Tuning a minibinder against MraZ

The starting design is an 84-residue minibinder with three helices, set against the transcriptional regulator MraZ from Alphaproteobacteria. All structures and binding effects described here are computed, not measured.

Target sequence: MSFAGYSGQAFSPAGDKNRFVLPPAFRKAVKESSGGKTLCLTKHDRWNCLVGFGLSRKEEFEQQLDREEEMAFKFGRDFDRETRSSQLNGFSELSFDDSGRFIMPDFLRELADIKDGLYFQGGGRFFTIWNPAELARMGDDWAAAKAACAALVAEAKAKGGKK

Starting design: SFPNFQEFSDEDEDRLLQVLLQLRDQVRRGERGEETDEELQDELIAEAQELIRRMANAFFPEPYVKMVEDILRDLMRALRRNRQ

The binder's first and third helices gather hydrophobic side chains around the target's Met71 and Phe75, while its acidic residues pair with target Arg67, Arg77 and Arg125. The binder loop carrying Phe59, Phe60 and Pro61 lies against target His44, Trp47, Gln64, Arg84 and Phe126, and the binder's N-terminal loop reaches toward target Trp142. Each mutant is compared with the parent sequence, meaning the best design so far.

1. What happens on changing leucine 17 to tyrosine, tyrosine 64 to phenylalanine and isoleucine 71 to leucine? The mutant scores far below the parent sequence. All three original residues pack against target Met71 from the first and third helices. Reshaping that cluster may spoil the fit, but the mutant cannot be placed reliably on the target, so its contacts are unknown.

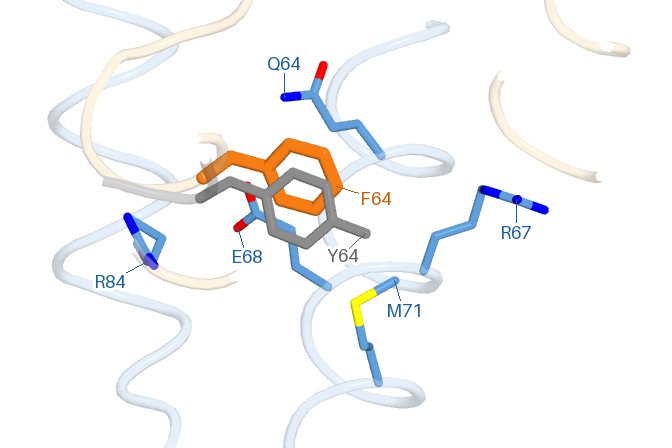
Tyrosine 64 to phenylalanine near target Glu68 and Met71, with the old side chain gray, the new one orange and target residues blue. Each close-up shows one of several predicted models, with close polar atoms joined by dashes; the text goes by what most predictions agree on, which may be fewer bonds.

2. How does tyrosine 64 to phenylalanine fare alongside asparagine 4 to phenylalanine and phenylalanine 60 to leucine? The predicted effect is neutral, and the parent sequence stays. Phe64 still meets target Glu68 and Met71, suggesting that the ring suffices without its hydroxyl. In the loops, Phe4 sits more closely against target Asp141 and Trp142, while Leu60 loosens the contact with target Gln64.

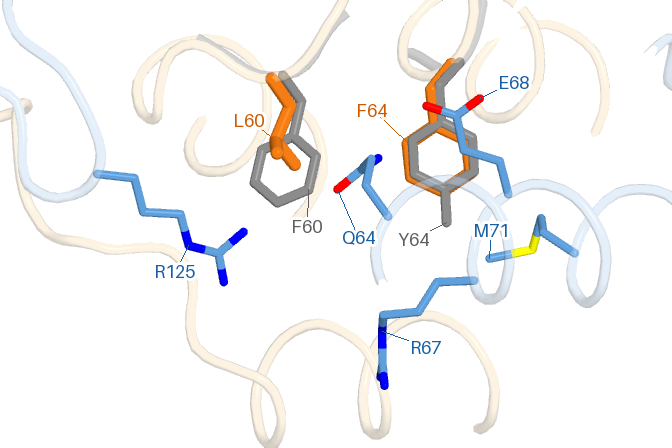
Tyrosine 64 to phenylalanine and phenylalanine 60 to leucine, near target Gln64, Glu68 and Met71.

3. What about leucine 20 to isoleucine, leucine 21 to phenylalanine and arginine 24 to methionine, all in the first helix? The modelled interaction gets much weaker. The original trio rests on target Phe75, and Arg24 also hydrogen-bonds to the backbone of target Lys74. A methionine side chain cannot donate that bond, though with no dependable placement of the mutant, the cause stays uncertain.

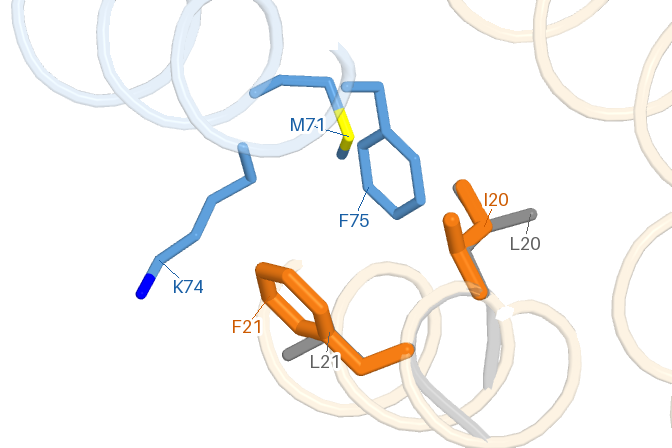
Leucine 21 to phenylalanine and leucine 20 to isoleucine, overlaid on the parent's pose beside target Met71, Lys74 and Phe75.

4. What follows from alanine 56 to methionine and leucine 75 to tyrosine? The mutant scores about level with the parent sequence and is not kept. In the second helix, Met56 trades a backbone hydrogen bond to target Arg46 for packing against Trp47. In the third, Tyr75 leans on target Phe75, which leucine only grazed. The extra bulk finds contacts without an evident net gain.

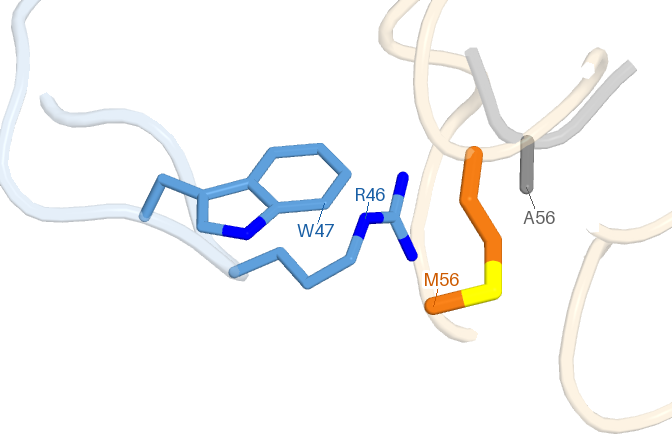
Alanine 56 to methionine, beside target Arg46 and Trp47.

5. How do phenylalanine 59 to tyrosine, proline 61 to glutamine and methionine 67 to phenylalanine work together? They are predicted to boost binding, and all three enter the parent sequence. Tyr59 leaves the target's His44, Trp47 and Phe126 to lie against Gln64 and hydrogen-bond to Arg67, while binder Phe60 gains target Thr42 and His44. Position 61 shifts from target Arg84 to Leu88, and Phe67 keeps methionine's partners. A rearranged loop, perhaps freed by losing proline, is a plausible cause, but no replacement is tested alone.

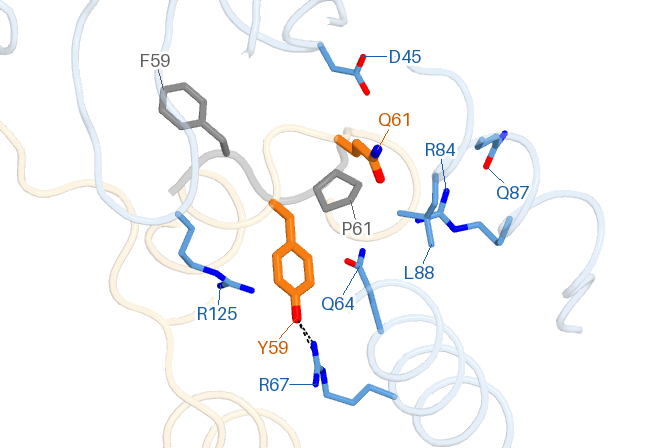
Phenylalanine 59 to tyrosine and proline 61 to glutamine, among target Gln64, Arg67, Arg84 and Leu88.

6. What does alanine 56 to glycine do alone? Its predicted effect is negative. Ala56 only brushes target Arg46 in this parent, whereas Gly56 makes a backbone hydrogen bond to it, so the contacts do not explain the loss. Glycine's flexibility may destabilize the second helix.

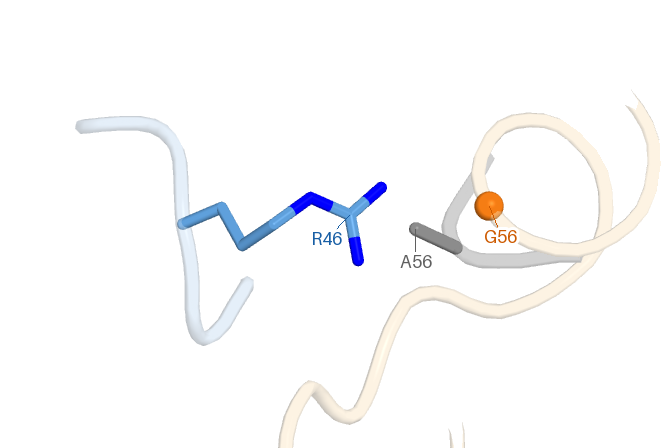
Alanine 56 to glycine, next to target Arg46.

7. What comes of glutamate 13 to proline with tyrosine 59 to phenylalanine? This mutant is inferior by the score. Pro13 still touches target Arg67, but it removes a negative charge beside that arginine and may strain the first helix. Phe59 gives up tyrosine's contacts with target Gln64 and Arg67, and its backbone bonds to target Arg46. Either replacement could be responsible.

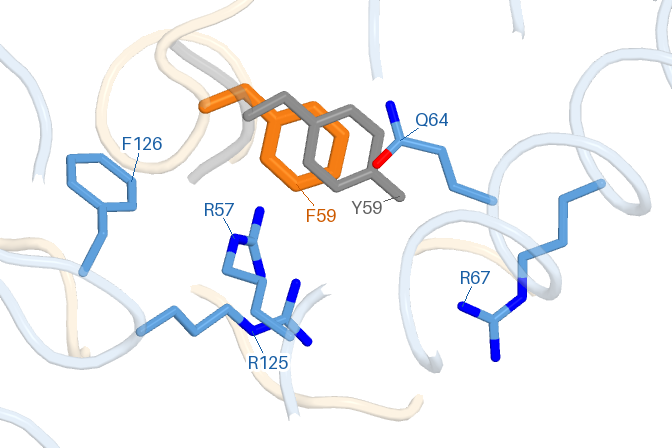
Tyrosine 59 to phenylalanine, near target Gln64, Arg67 and Phe126.

8. How does the design respond to glutamine 6 to tyrosine and phenylalanine 60 to glutamine? Predicted binding hardly moves, so the parent sequence stands. Tyr6 keeps target Gly123 but loses glutamine's hydrogen bonds to the neighboring target backbone. Gln60 lets go of target Thr42 and Phe53 yet retains His44, Val51, Phe126 and the backbone bond with Asp45. A ring at position 60 thus seems dispensable, at least in this pairing.

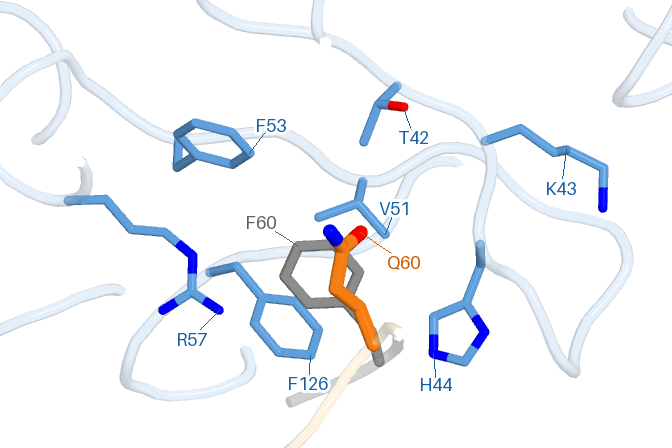
Phenylalanine 60 to glutamine, among target Thr42, His44, Val51, Phe53 and Phe126.

9. What is the effect of leucine 17 to phenylalanine, phenylalanine 60 to leucine and proline 63 to threonine? They are predicted to diminish binding sharply. Phe17 adds target Glu70 and Phe75 to its partners, and Thr63 stays on target Arg84, but Leu60 loses all lasting contact with the pocket around target His44. That loss is a likely contributor. Leucine may have been tolerated in mutant 2 because Phe60 had not yet settled into this pocket.

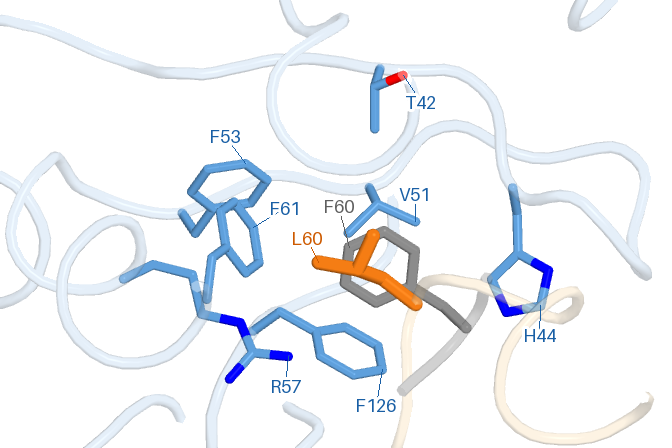
Phenylalanine 60 to leucine, among target Thr42, His44, Val51 and Phe126.

10. What if the N-terminal loop takes proline 3 to leucine, glutamine 6 to asparagine and phenylalanine 8 to glutamate? The predicted effect is strongly negative. None of the new residues holds on to the target. Gln6's hydrogen bonds to the backbone of target Gly124, Arg125 and Phe126 vanish, as does Phe8's backbone bond to Arg125. Binder Phe5 also loses target Trp47 and Trp142, suggesting that much of the loop lifts away.

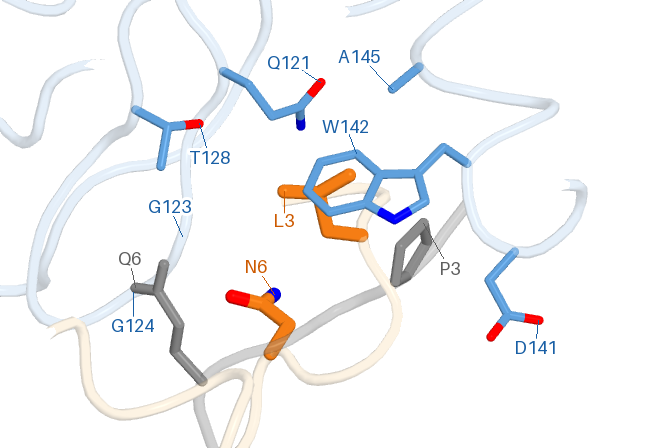
Glutamine 6 to asparagine and proline 3 to leucine, near target Gly123, Gly124, Asp141 and Trp142.

11. Where do leucine 20 to tryptophan and glutamine 61 to tyrosine leave the design? It is far inferior by the score. In the parent sequence, Leu20 fits against target Met71 and Phe75, and Gln61 against target Leu88. The large rings might crowd either site, but the mutant yields no trustworthy arrangement in which to check.

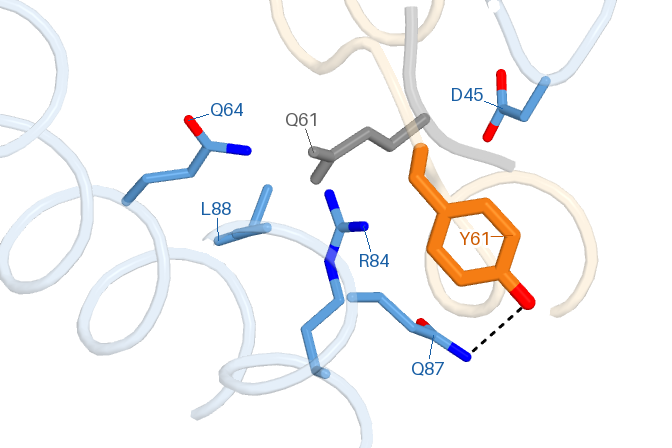
Glutamine 61 to tyrosine, near target Asp45, Arg84, Gln87 and Leu88.

12. How about asparagine 4 to serine with phenylalanine 8 to tryptophan? The modelled interaction is about as strong as before, and neither is adopted. Position 4 has no stable partner with either side chain. Trp8 only skims target Arg125, where Phe8 made a backbone hydrogen bond, and binder Phe5 loses target Trp142. These two contacts appear to be expendable here.

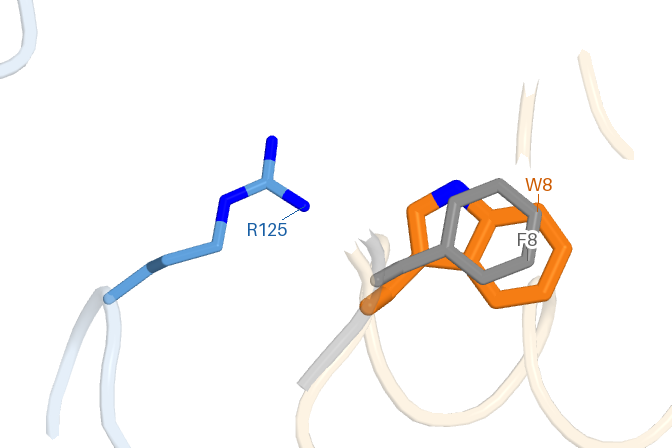
Phenylalanine 8 to tryptophan, beside target Arg125.

13. What does glutamine 6 to phenylalanine do alone? The mutant scores above the parent sequence and takes its place. Glutamine's hydrogen bonds give way to broader packing, with Phe6 adding target Trp47, Gly122, Thr128 and Trp142 to Gly123 and Phe126, plus a backbone-to-backbone bond with Gly123. A nonpolar ring probably suits this aromatic patch. Tyrosine in mutant 8 reached only Gly123, perhaps because its hydroxyl is costly to bury.

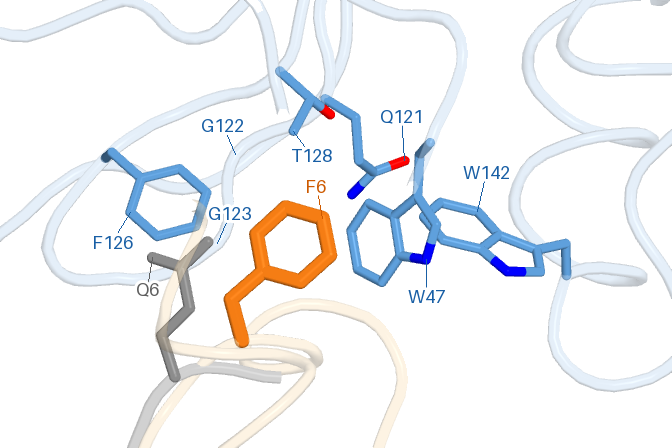
Glutamine 6 to phenylalanine, among target Trp47, Gly123, Phe126 and Trp142.

14. What happens when the third helix takes phenylalanine 67 to methionine and isoleucine 71 to valine? The modelled interaction gets stronger, and both are carried forward. The restored Met67 touches the same target residues as the ring did: Met71, Ala72 and Arg77. Val71 keeps target Phe75 and exchanges target Met71 for Arg77. Nearby, binder Val68 regains target Met71, and the backbone of binder Asp70 bonds to Arg77. The smaller pair may let the helix settle closer.

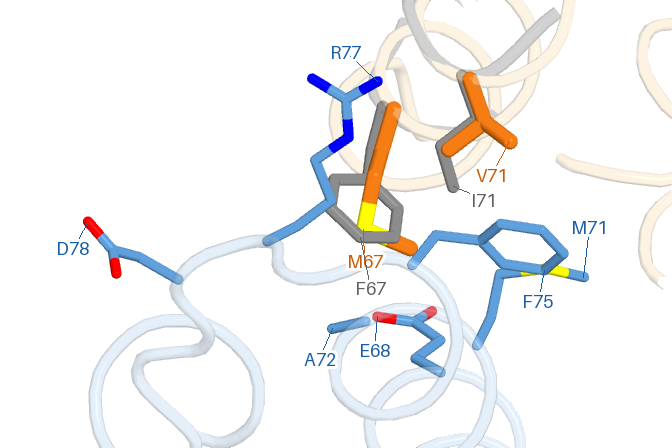
Phenylalanine 67 to methionine and isoleucine 71 to valine, near target Met71, Ala72, Phe75 and Arg77.

15. How does asparagine 57 to threonine fare in the second helix? It scores roughly even with the parent sequence, which is retained. Both small polar residues rest against target Trp47, so that contact does not seem to require the amide.

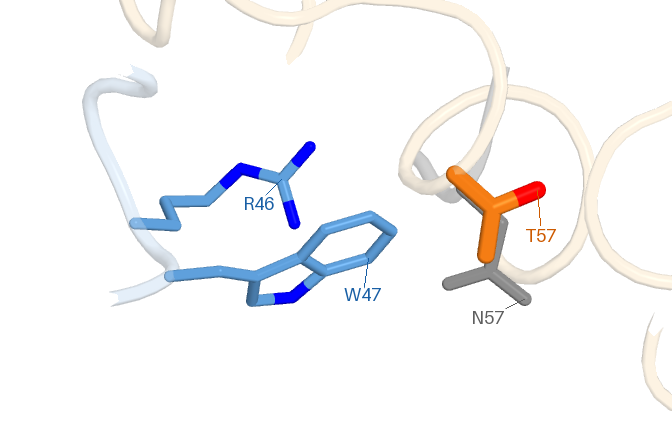
Asparagine 57 to threonine, beside target Arg46 and Trp47.

16. What results from phenylalanine 5 to tyrosine, tyrosine 59 to histidine and glutamate 62 to asparagine? The predicted effect is negligible, and the mutant is set aside. Tyr5 leaves target Trp47 but gains Gln121 and a hydrogen bond to the backbone of Ala145. His59 makes only glancing contacts where tyrosine held target Arg46 and Gln64. Asn62, opening the third helix, turns a salt bridge with target Arg46 into a hydrogen bond. Gains and losses may cancel.

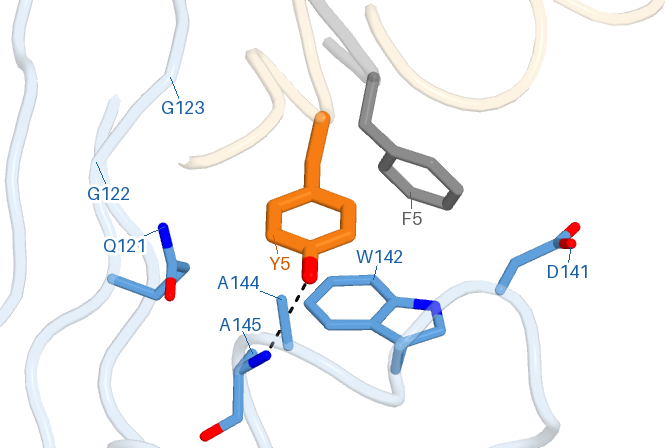
Phenylalanine 5 to tyrosine, near target Gln121, Trp142 and Ala145.

17. What about phenylalanine 60 to tyrosine with proline 63 to aspartate? The pair is predicted to diminish binding. Tyr60 keeps phenylalanine's contacts, while Asp63 swaps packing against target Arg84 for a hydrogen bond to Gln87. Binder Gln61 and Val68 also lose target Asp45 and Met71, respectively. The cost could lie in burying a hydroxyl or in removing proline near the start of the third helix.

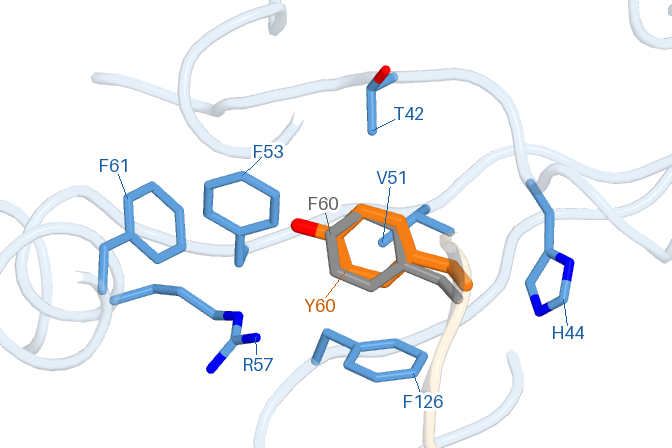
Phenylalanine 60 to tyrosine, among target Thr42, His44, Val51 and Phe126.

18. What does arginine 24 to lysine do in the first helix? Predicted binding is essentially unchanged, and arginine stays. Lysine reproduces both the hydrogen bond to the backbone of target Lys74 and the packing against Phe75, so either long, basic side chain seems to serve.

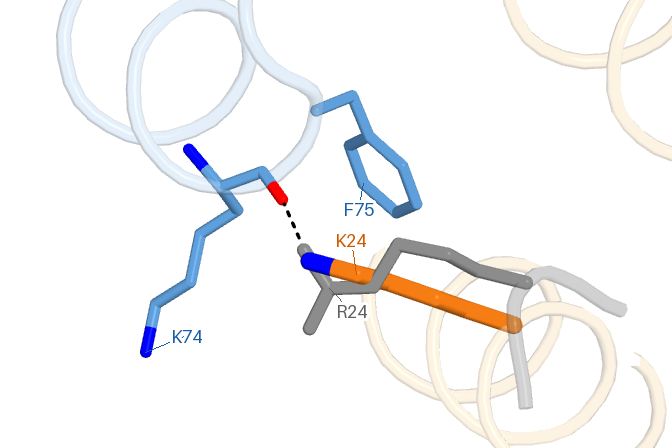
Arginine 24 to lysine, beside target Lys74 and Phe75.

The best design overall is mutant 14, which scores far above the start and has a confidently predicted interface. It carries glutamine 6 to phenylalanine, phenylalanine 59 to tyrosine, proline 61 to glutamine and isoleucine 71 to valine, with position 67 back at methionine.

Final design: SFPNFFEFSDEDEDRLLQVLLQLRDQVRRGERGEETDEELQDELIAEAQELIRRMANAYFQEPYVKMVEDVLRDLMRALRRNRQ

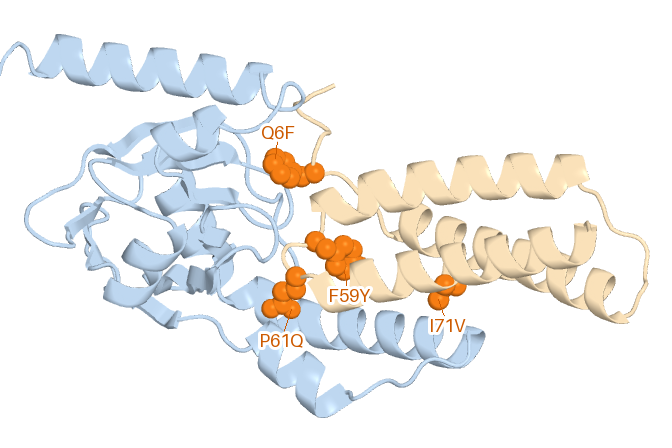
The whole final complex, with the target pale blue, the binder pale orange and side chains that differ from the start as orange spheres.

So what does MraZ want from a binder? In the N-terminal loop, the predictions favor nonpolar rings around target Trp47 and Trp142. Binder Phe2, Phe5 and Phe6 supply them, and Phe6 is the one gain traced to a single replacement. In the later loop, they favor Tyr59 and Gln61, which arrived together, flanking a side chain at 60 that reaches target His44, Val51 and Phe126, as phenylalanine or glutamine can.

Around target Met71 and Phe75, the favored surface is mostly aliphatic and moderate in size: binder Leu17, Leu20, Leu21, Met67, Val68 and Val71, edged by a ring at 64 and a long basic residue at 24. The binder's acidic Asp10, Glu13, Asp14, Glu62 and Asp74 complement the target's arginines.

The predictions disfavor glycine at binder position 56. With less certainty, because these replacements came in groups, they also argue against aromatic bulk at 17, 20 or 21, proline at 13, leucine at 60 once that pocket is engaged, replacing Pro63, and stripping several contacts from the N-terminal loop at once.